Mutating a nanobody against a Catenulispora AP2/ERF domain

The starting design was a 122-residue nanobody (VHH) modelled against an AP2/ERF domain-containing protein from Catenulispora, possibly a single domain of it. Numbering is sequential along each chain, not an antibody scheme.

Target: MNVSSHPTIPGLCNGWGDGFFSTIRAMNLPEGRRWRTNAWRTRENTHDYLGDFTSRADAVAAVAEWAGGDL

Starting nanobody: QVQLQESGGGLVQAGGSLRLSCAVSGSISDIKFIGWYRQAPGKQREFVASIILGGSTDYRDSVKGRFTISRDNAKNTVYLQMNSLKPEDTAVYYCNALVYRASSPSGLYSYWGQGTQVTVSS

In silico complex, binder last:
């Protein structure tokens, strides 16, 4: 899985691989900073909300597990 | 407001070529993803090809080597070059764009074109 920060949108990170991509958005919520995570299966043209995570690393791991666990 | 307009469809003999265009217009920020999908009568819509921000491309196995997706960065337009066309490629071809939108919960919003008919005769 490839991961990079968006070049111009602050707090936005993208992960992608074969047949999928995701957005990971940093959110400053009252309970603390969270990483809001969404993913798309491009071939099926479907979308899943994966959650708000307490770290970027946890958000990245969630995308990897959602994509197939072993990608 | 964002609009997608497909063009370049038509009737062609088997072995021929067509170039489809997907032009994205309106008040847009960066486009994350553009994909081509097709649907023949009585069949499920199927993926054809896609391109993401950063330039990664993907293709349905049955079109690899025959179809090429490309992007004109200056015009917010994506092209699908279709070579060595077969009757099995006959379908309405749709483009889908995912555009960055701050107000969207995911950060992206989906737009679909109206479709363009491709007919390949034997």
């Amino acid at each position: 899985m490839n991961v990079s920060s968006h070049p111009t949108i602050p707090g936005l990170c993208n992960g992608w691989g074969d047949g999928f991509f995701s957005t990971i958005r940093a959110m400053n919520l009252p309970e603390g900073r969270r990483w809001r995570t969404n993913a798309w299966r491009t071939r099926e043209n479907t979308h899943d909300y994966l959650g708000d995570f307490t770290s970027r690393a946890d958000a990245v791991a969630a995308v990897a597990e959602w994509a197939g666990g072993d990608l | 407001q964002v609009q997608l307009q497909e063009s370049g469809g038509g009737l062609v003999q088997a072995g021929g070529s067509l170039r489809l265009s997907c032009a994205v217009s309106g008040s847009i920020s960066d486009i994350k993803f553009i994909g081509w999908y097709r649907q023949a009568p009585g069949k499920q819509r199927e993926f054809v090809a896609s391109i993401i921000l950063g330039g990664s491309t993907d293709y349905r196995d049955s079109v690899k080597g025959r179809f090429t997706i490309s992007r004109d960065n200056a015009k917010n337009t994506v092209y699908l070059q279709m070579n060595s066309l077969k009757p099995e490629d006959t379908a309405v071809y749709y483009c889908n764009a995912l555009v960055y939108r701050a107000s969207s919960p995911s950060g992206l919003y989906s737009y679909w074109g109206q479709g363009t008919q491709v007919t390949v005769s034997s």

The nanobody's CDR3 lay across the target's strands, covering F21, T23 and W40 and making backbone hydrogen bonds to R25. CDR1 met target N14 and F21, CDR2 reached W16 and R43, and the framework rested against T42, R43 and N45. All structures and binding effects here are computed, reflecting how a prediction model judged the interface, and none was measured.

Step 1. In silico, the K32Q+D58E variant's affinity improved over the starting design. In CDR1, K32 had rested against target N14 and F21; glutamine kept the F21 contact and hydrogen-bonded to H6 and N14. In CDR2, the longer E58 kept its salt bridge to target R43 and reached the G19 backbone, though it remained near the like-charged D18. Either mutation could explain the gain, and both were carried forward.

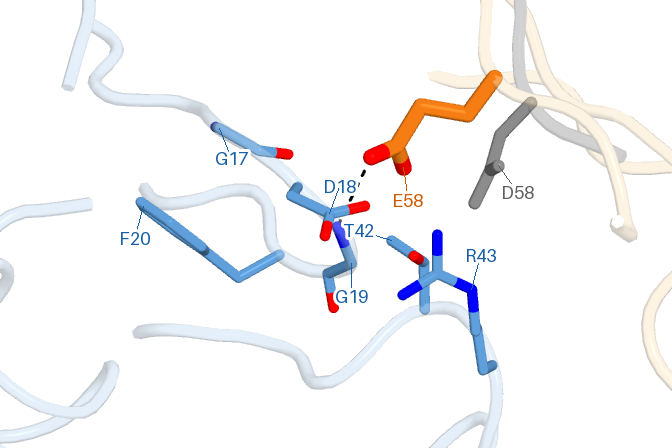
D58E beside target D18, G19, T42 and R43, with the old side chain gray, the new one orange and target residues blue. Each close-up shows one of several predicted models, with close polar atoms joined by dashes; the text goes by what most predictions agree on, which may be fewer bonds.

Step 2. For Y100K, predicted affinity fell far below the best design so far. This CDR3 tyrosine had lain against target I9 and L12, and with lysine the nanobody could not be placed reliably. A flexible, charged chain is probably a poor substitute for a ring on that hydrophobic patch.

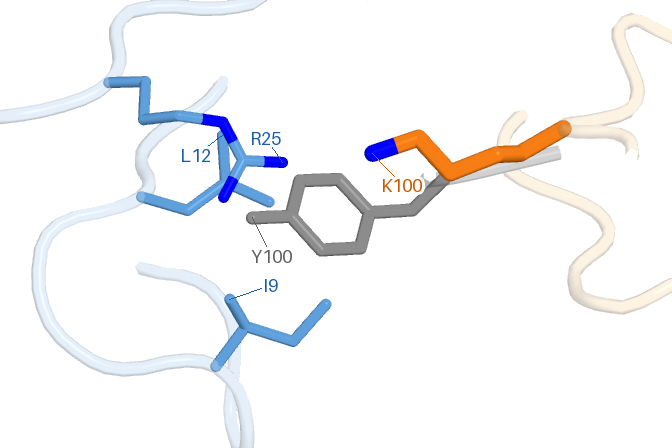
Y100K with target I9, L12 and R25.

Step 3. Upon E58I+A102I, the modelled complex formed far less readily, and no dependable pose emerged. Isoleucine at 58 could not supply the salt bridge to target R43 or the hydrogen bond to G19. In CDR3, a branched side chain at 102 may have disturbed the backbone bond to target R25. The two effects could not be separated.

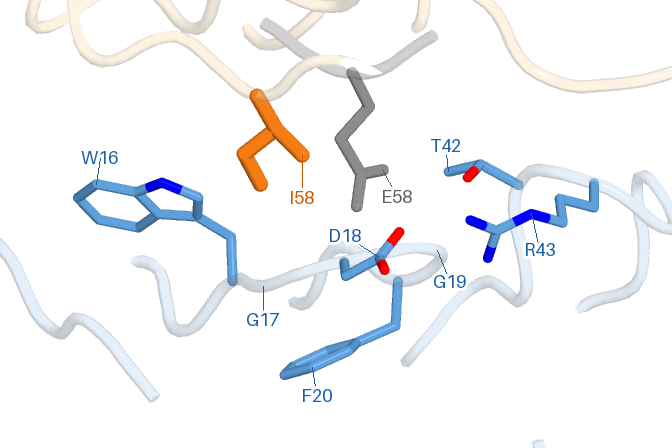
E58I with target D18, G19, T42 and R43.

Step 4. The Y59S+S104Y variant's computed affinity declined. Y59 in CDR2 had only grazed target R43, while S104 in CDR3 had made a backbone hydrogen bond to R25. Neither replacement kept a consistent contact. Losing the R25 bond may have mattered, but neither mutation was tried alone.

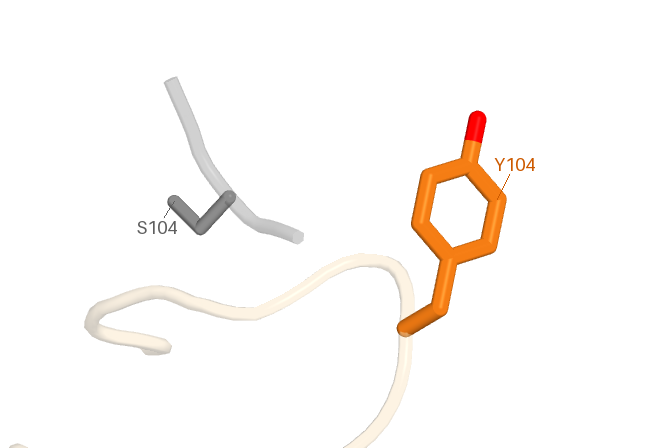
S104Y, with the old binder overlaid on the new pose and no target residue near enough to draw.

Step 5. For N96P, predicted affinity dropped sharply. N96, at the base of CDR3, had hydrogen-bonded to target N45, and proline made no lasting contact. Having neither a polar side chain nor a backbone NH, it may also have distorted the start of the loop.

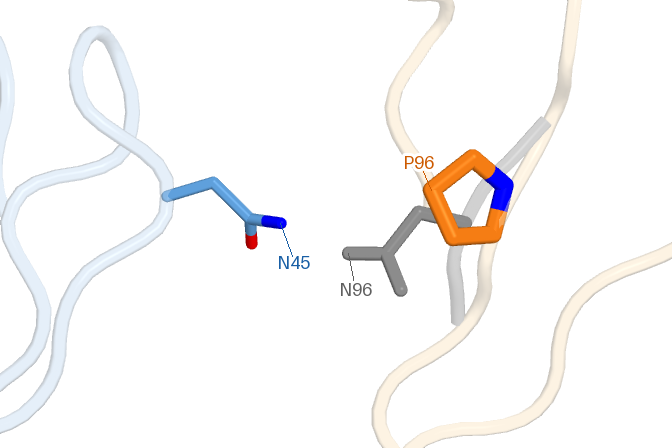
N96P with target N45.

Step 6. Upon S106R, the complex was predicted to form less readily. This CDR3 serine had nestled against target N38 and W40, with backbone bonds to T23 and N38. Arginine kept the N38 bond and reached target H47, but gave up the rest, and the nanobody's L108 also lost W40. The new reach apparently did not repay the loss of a close fit.

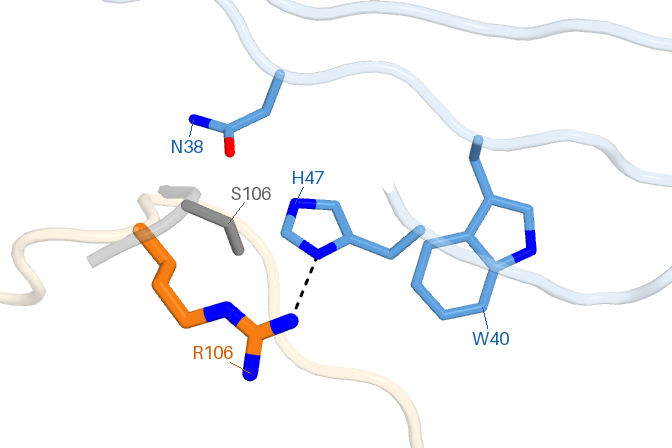
S106R with target N38, W40 and H47.

Step 7. In silico, the Q32L variant's affinity was on par with the best design so far. Leucine lost the hydrogen bonds to target H6 and N14 but stayed against F21, which the nanobody's F33 now touched too. Nonpolar contact seemed able to make up for those bonds. Glutamine was retained.

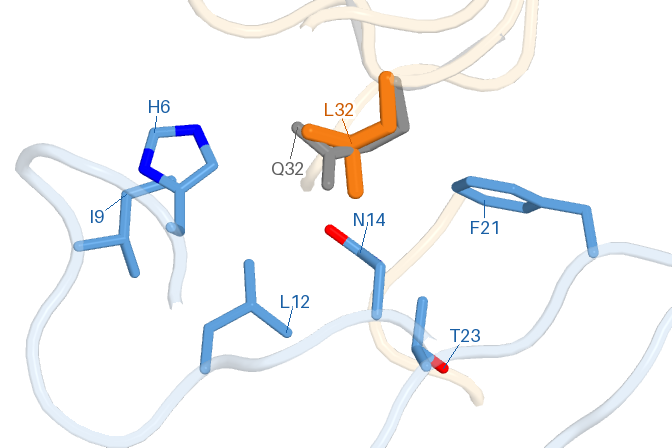
Q32L with target H6, N14 and F21.

Step 8. For Q32E+A102Y, predicted affinity declined steeply. The pose shifted, leaving E32 without the bonds to target H6 and N14 and only brushing F21. Y102 leaned on target R25 in place of the former backbone bond. The nanobody's N96 also lost target N45, and Y100 left I9 and L12. Either the new charge or the new bulk could have caused the shift.

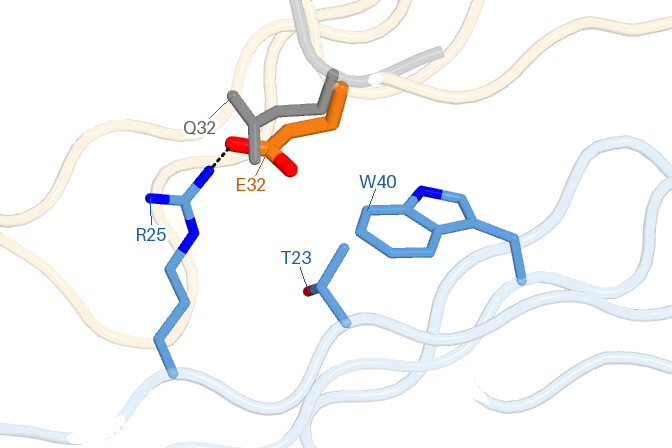
Q32E with target T23, R25 and W40, the old binder overlaid on the new pose.

Step 9. Upon L53Q+L108Y, the modelled complex formed less readily. L53 in CDR2 had sat against target H6 and P7, which glutamine hardly reached. In CDR3, Y108 kept leucine's contacts with target T23 and W40 but lost F21. Both positions gave up some packing, so either could be responsible.

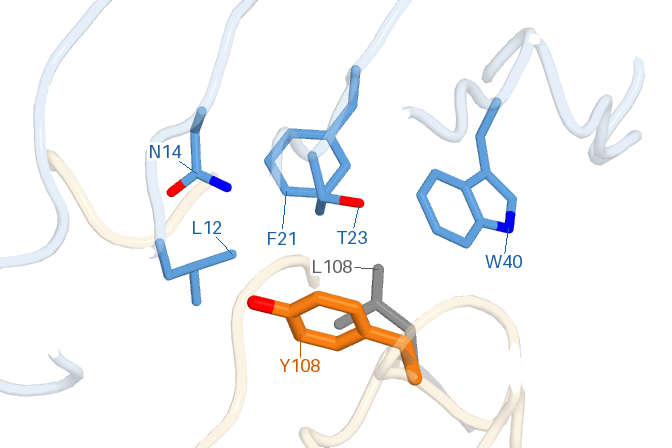
L108Y with target F21, T23 and W40.

Step 10. The Q32E+L53I variant's computed affinity fell far below the best design so far. In a shifted pose, E32 left target H6, N14 and F21 for T23 and W40 and, like the nanobody's D30, formed a salt bridge with R25. I53 moved from target H6 and P7 to L12. Meanwhile Y100 lost target I9 and L12, and A102 its bond to R25. The new salt bridges apparently did not compensate for the displaced CDR3.

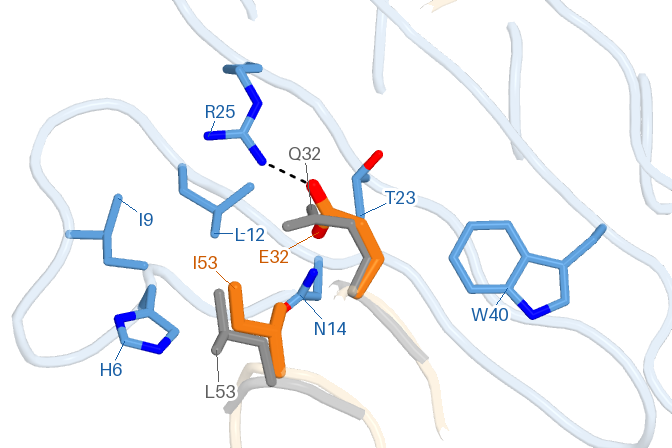
Q32E and L53I with target H6, L12, T23, R25 and W40, the old binder overlaid on the new pose.

Step 11. For L98R, predicted affinity fell heavily. This CDR3 leucine had rested on target W40. Arginine instead hydrogen-bonded to target N45, while the nanobody's N96 lost its own bond to that residue. A charged side chain seems ill suited to this spot beside the target's aromatic rings.

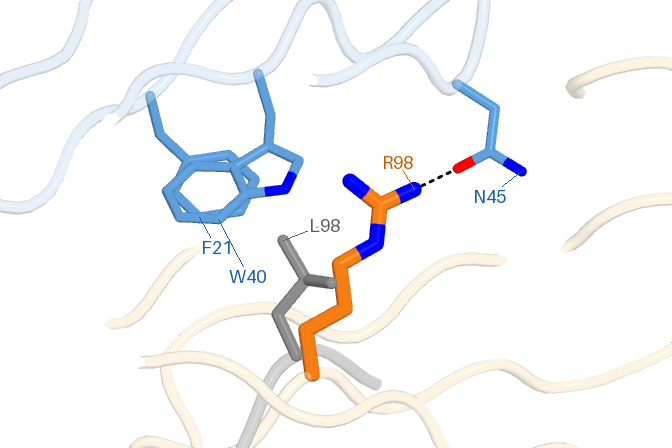
L98R with target F21, W40 and N45.

Step 12. Upon L53R, the complex was predicted to form more readily. Arginine stayed against target H6 but let go of P7. The nanobody's D30 gained contact with target H6 and I9, while Q32 lost its H6 bond. Arginine made no salt bridge to the target, so the benefit may have come indirectly, through CDR1. L53R was carried forward.

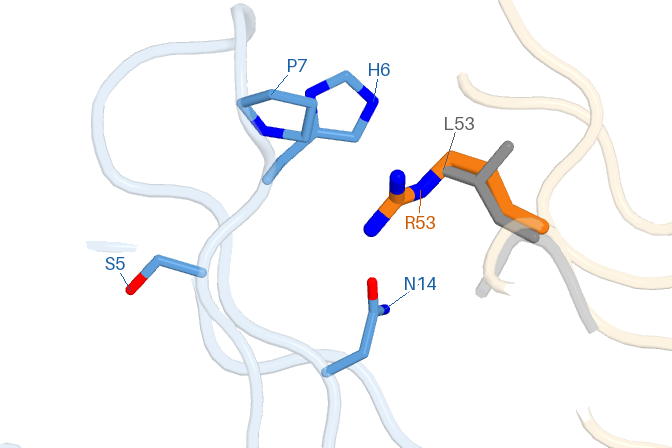
L53R with target S5, H6, P7 and N14.

Step 13. In silico, the P105L variant's affinity declined relative to the best design so far. Leucine kept this CDR3 position's backbone bond to target R25 and added contact with R36. The contacts do not explain the decline, though proline's rigidity may have helped shape the loop.

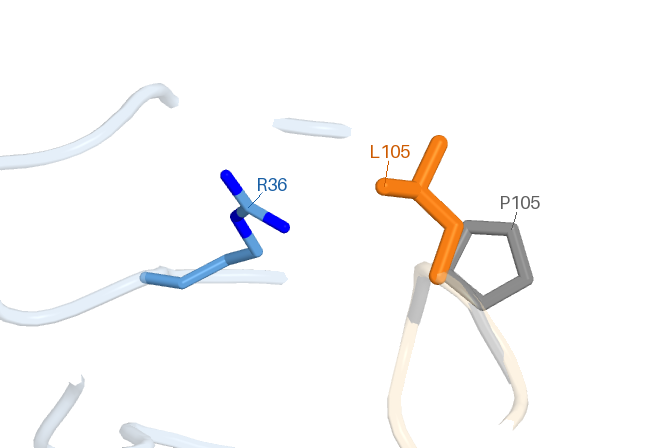
P105L with target R36.

Step 14. For L108P, predicted affinity improved. Proline stayed on target T23 and W40 and released F21, which the nanobody's L98 took up. Q32 gained contact with target T23, and E58 a hydrogen bond to T42. These gains came despite Y100 losing target I9, and A102 and S104 their backbone bonds to R25. A compact, rigid residue may have let CDR3 settle more favorably, and L108P was kept.

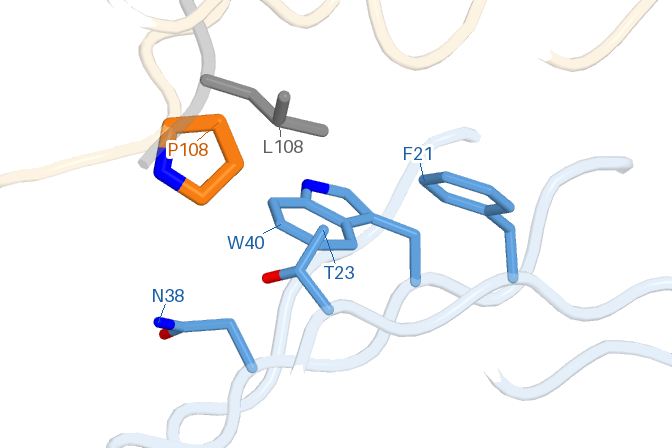
L108P with target F21, T23, N38 and W40.

Step 15. Upon P105K, the modelled complex formed far less readily. Proline had lain against target R25 and bonded to it through the backbone. Lysine moved to target Y49 and the like-charged R36, and the nanobody's Q32 and Y100 lost contacts with T23. Repulsion probably compounded the loss of rigidity.

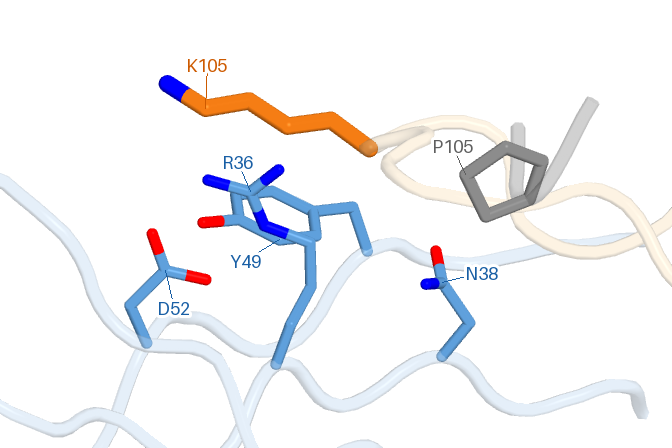
P105K with target R36, N38, Y49 and D52, the old binder overlaid on the new pose.

Step 16. The Q32E+E58Q variant's computed affinity declined sharply. E32 kept target F21 but lost N14 and T23. Q58 removed the like-charge pairing with target D18 and bonded to the G17 and G19 backbone, but forfeited the R43 salt bridge and the T42 bond. The nanobody's D30 also left target H6 and I9. Either mutation could have driven the loss.

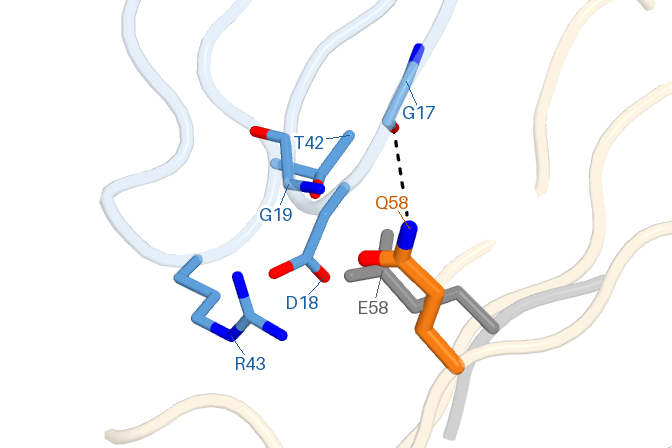
E58Q with target G17, D18, G19, T42 and R43.

The best design overall came from step 14 and carried K32Q+L53R+D58E+L108P. Its predicted binding was far better than the starting design's, with a confidently modelled interface.

Final nanobody: QVQLQESGGGLVQAGGSLRLSCAVSGSISDIQFIGWYRQAPGKQREFVASIIRGGSTEYRDSVKGRFTISRDNAKNTVYLQMNSLKPEDTAVYYCNALVYRASSPSGPYSYWGQGTQVTVSS

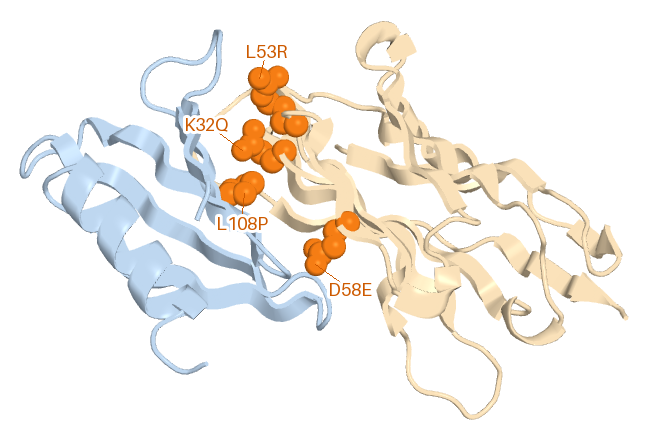
The final complex, with the target pale blue, the nanobody pale orange and the mutated side chains as orange spheres.

For this target, the predictions favor nonpolar CDR3 side chains over the strands: leucine at 98 on target F21 and W40, proline at 108 on T23 and W40, and an aromatic residue at 100 against L12, T23 and R25. They prefer proline at 105, beside target R25, and a small serine at 106. Around this core they favor asparagine at 96 bonding to target N45, glutamine or leucine at 32 against F21, and arginine at 53 by H6. Glutamate at 58, paired with target R43, also appears favored despite nearby D18, although that position was never changed alone.

The predictions argue against positive charge at nanobody positions 98, 100, 105 and 106, and against proline at 96. Glutamate at 32, bulky residues at 102 and removal of the acid at 58 always accompanied large predicted losses, but only in paired mutations, so those warnings are less certain.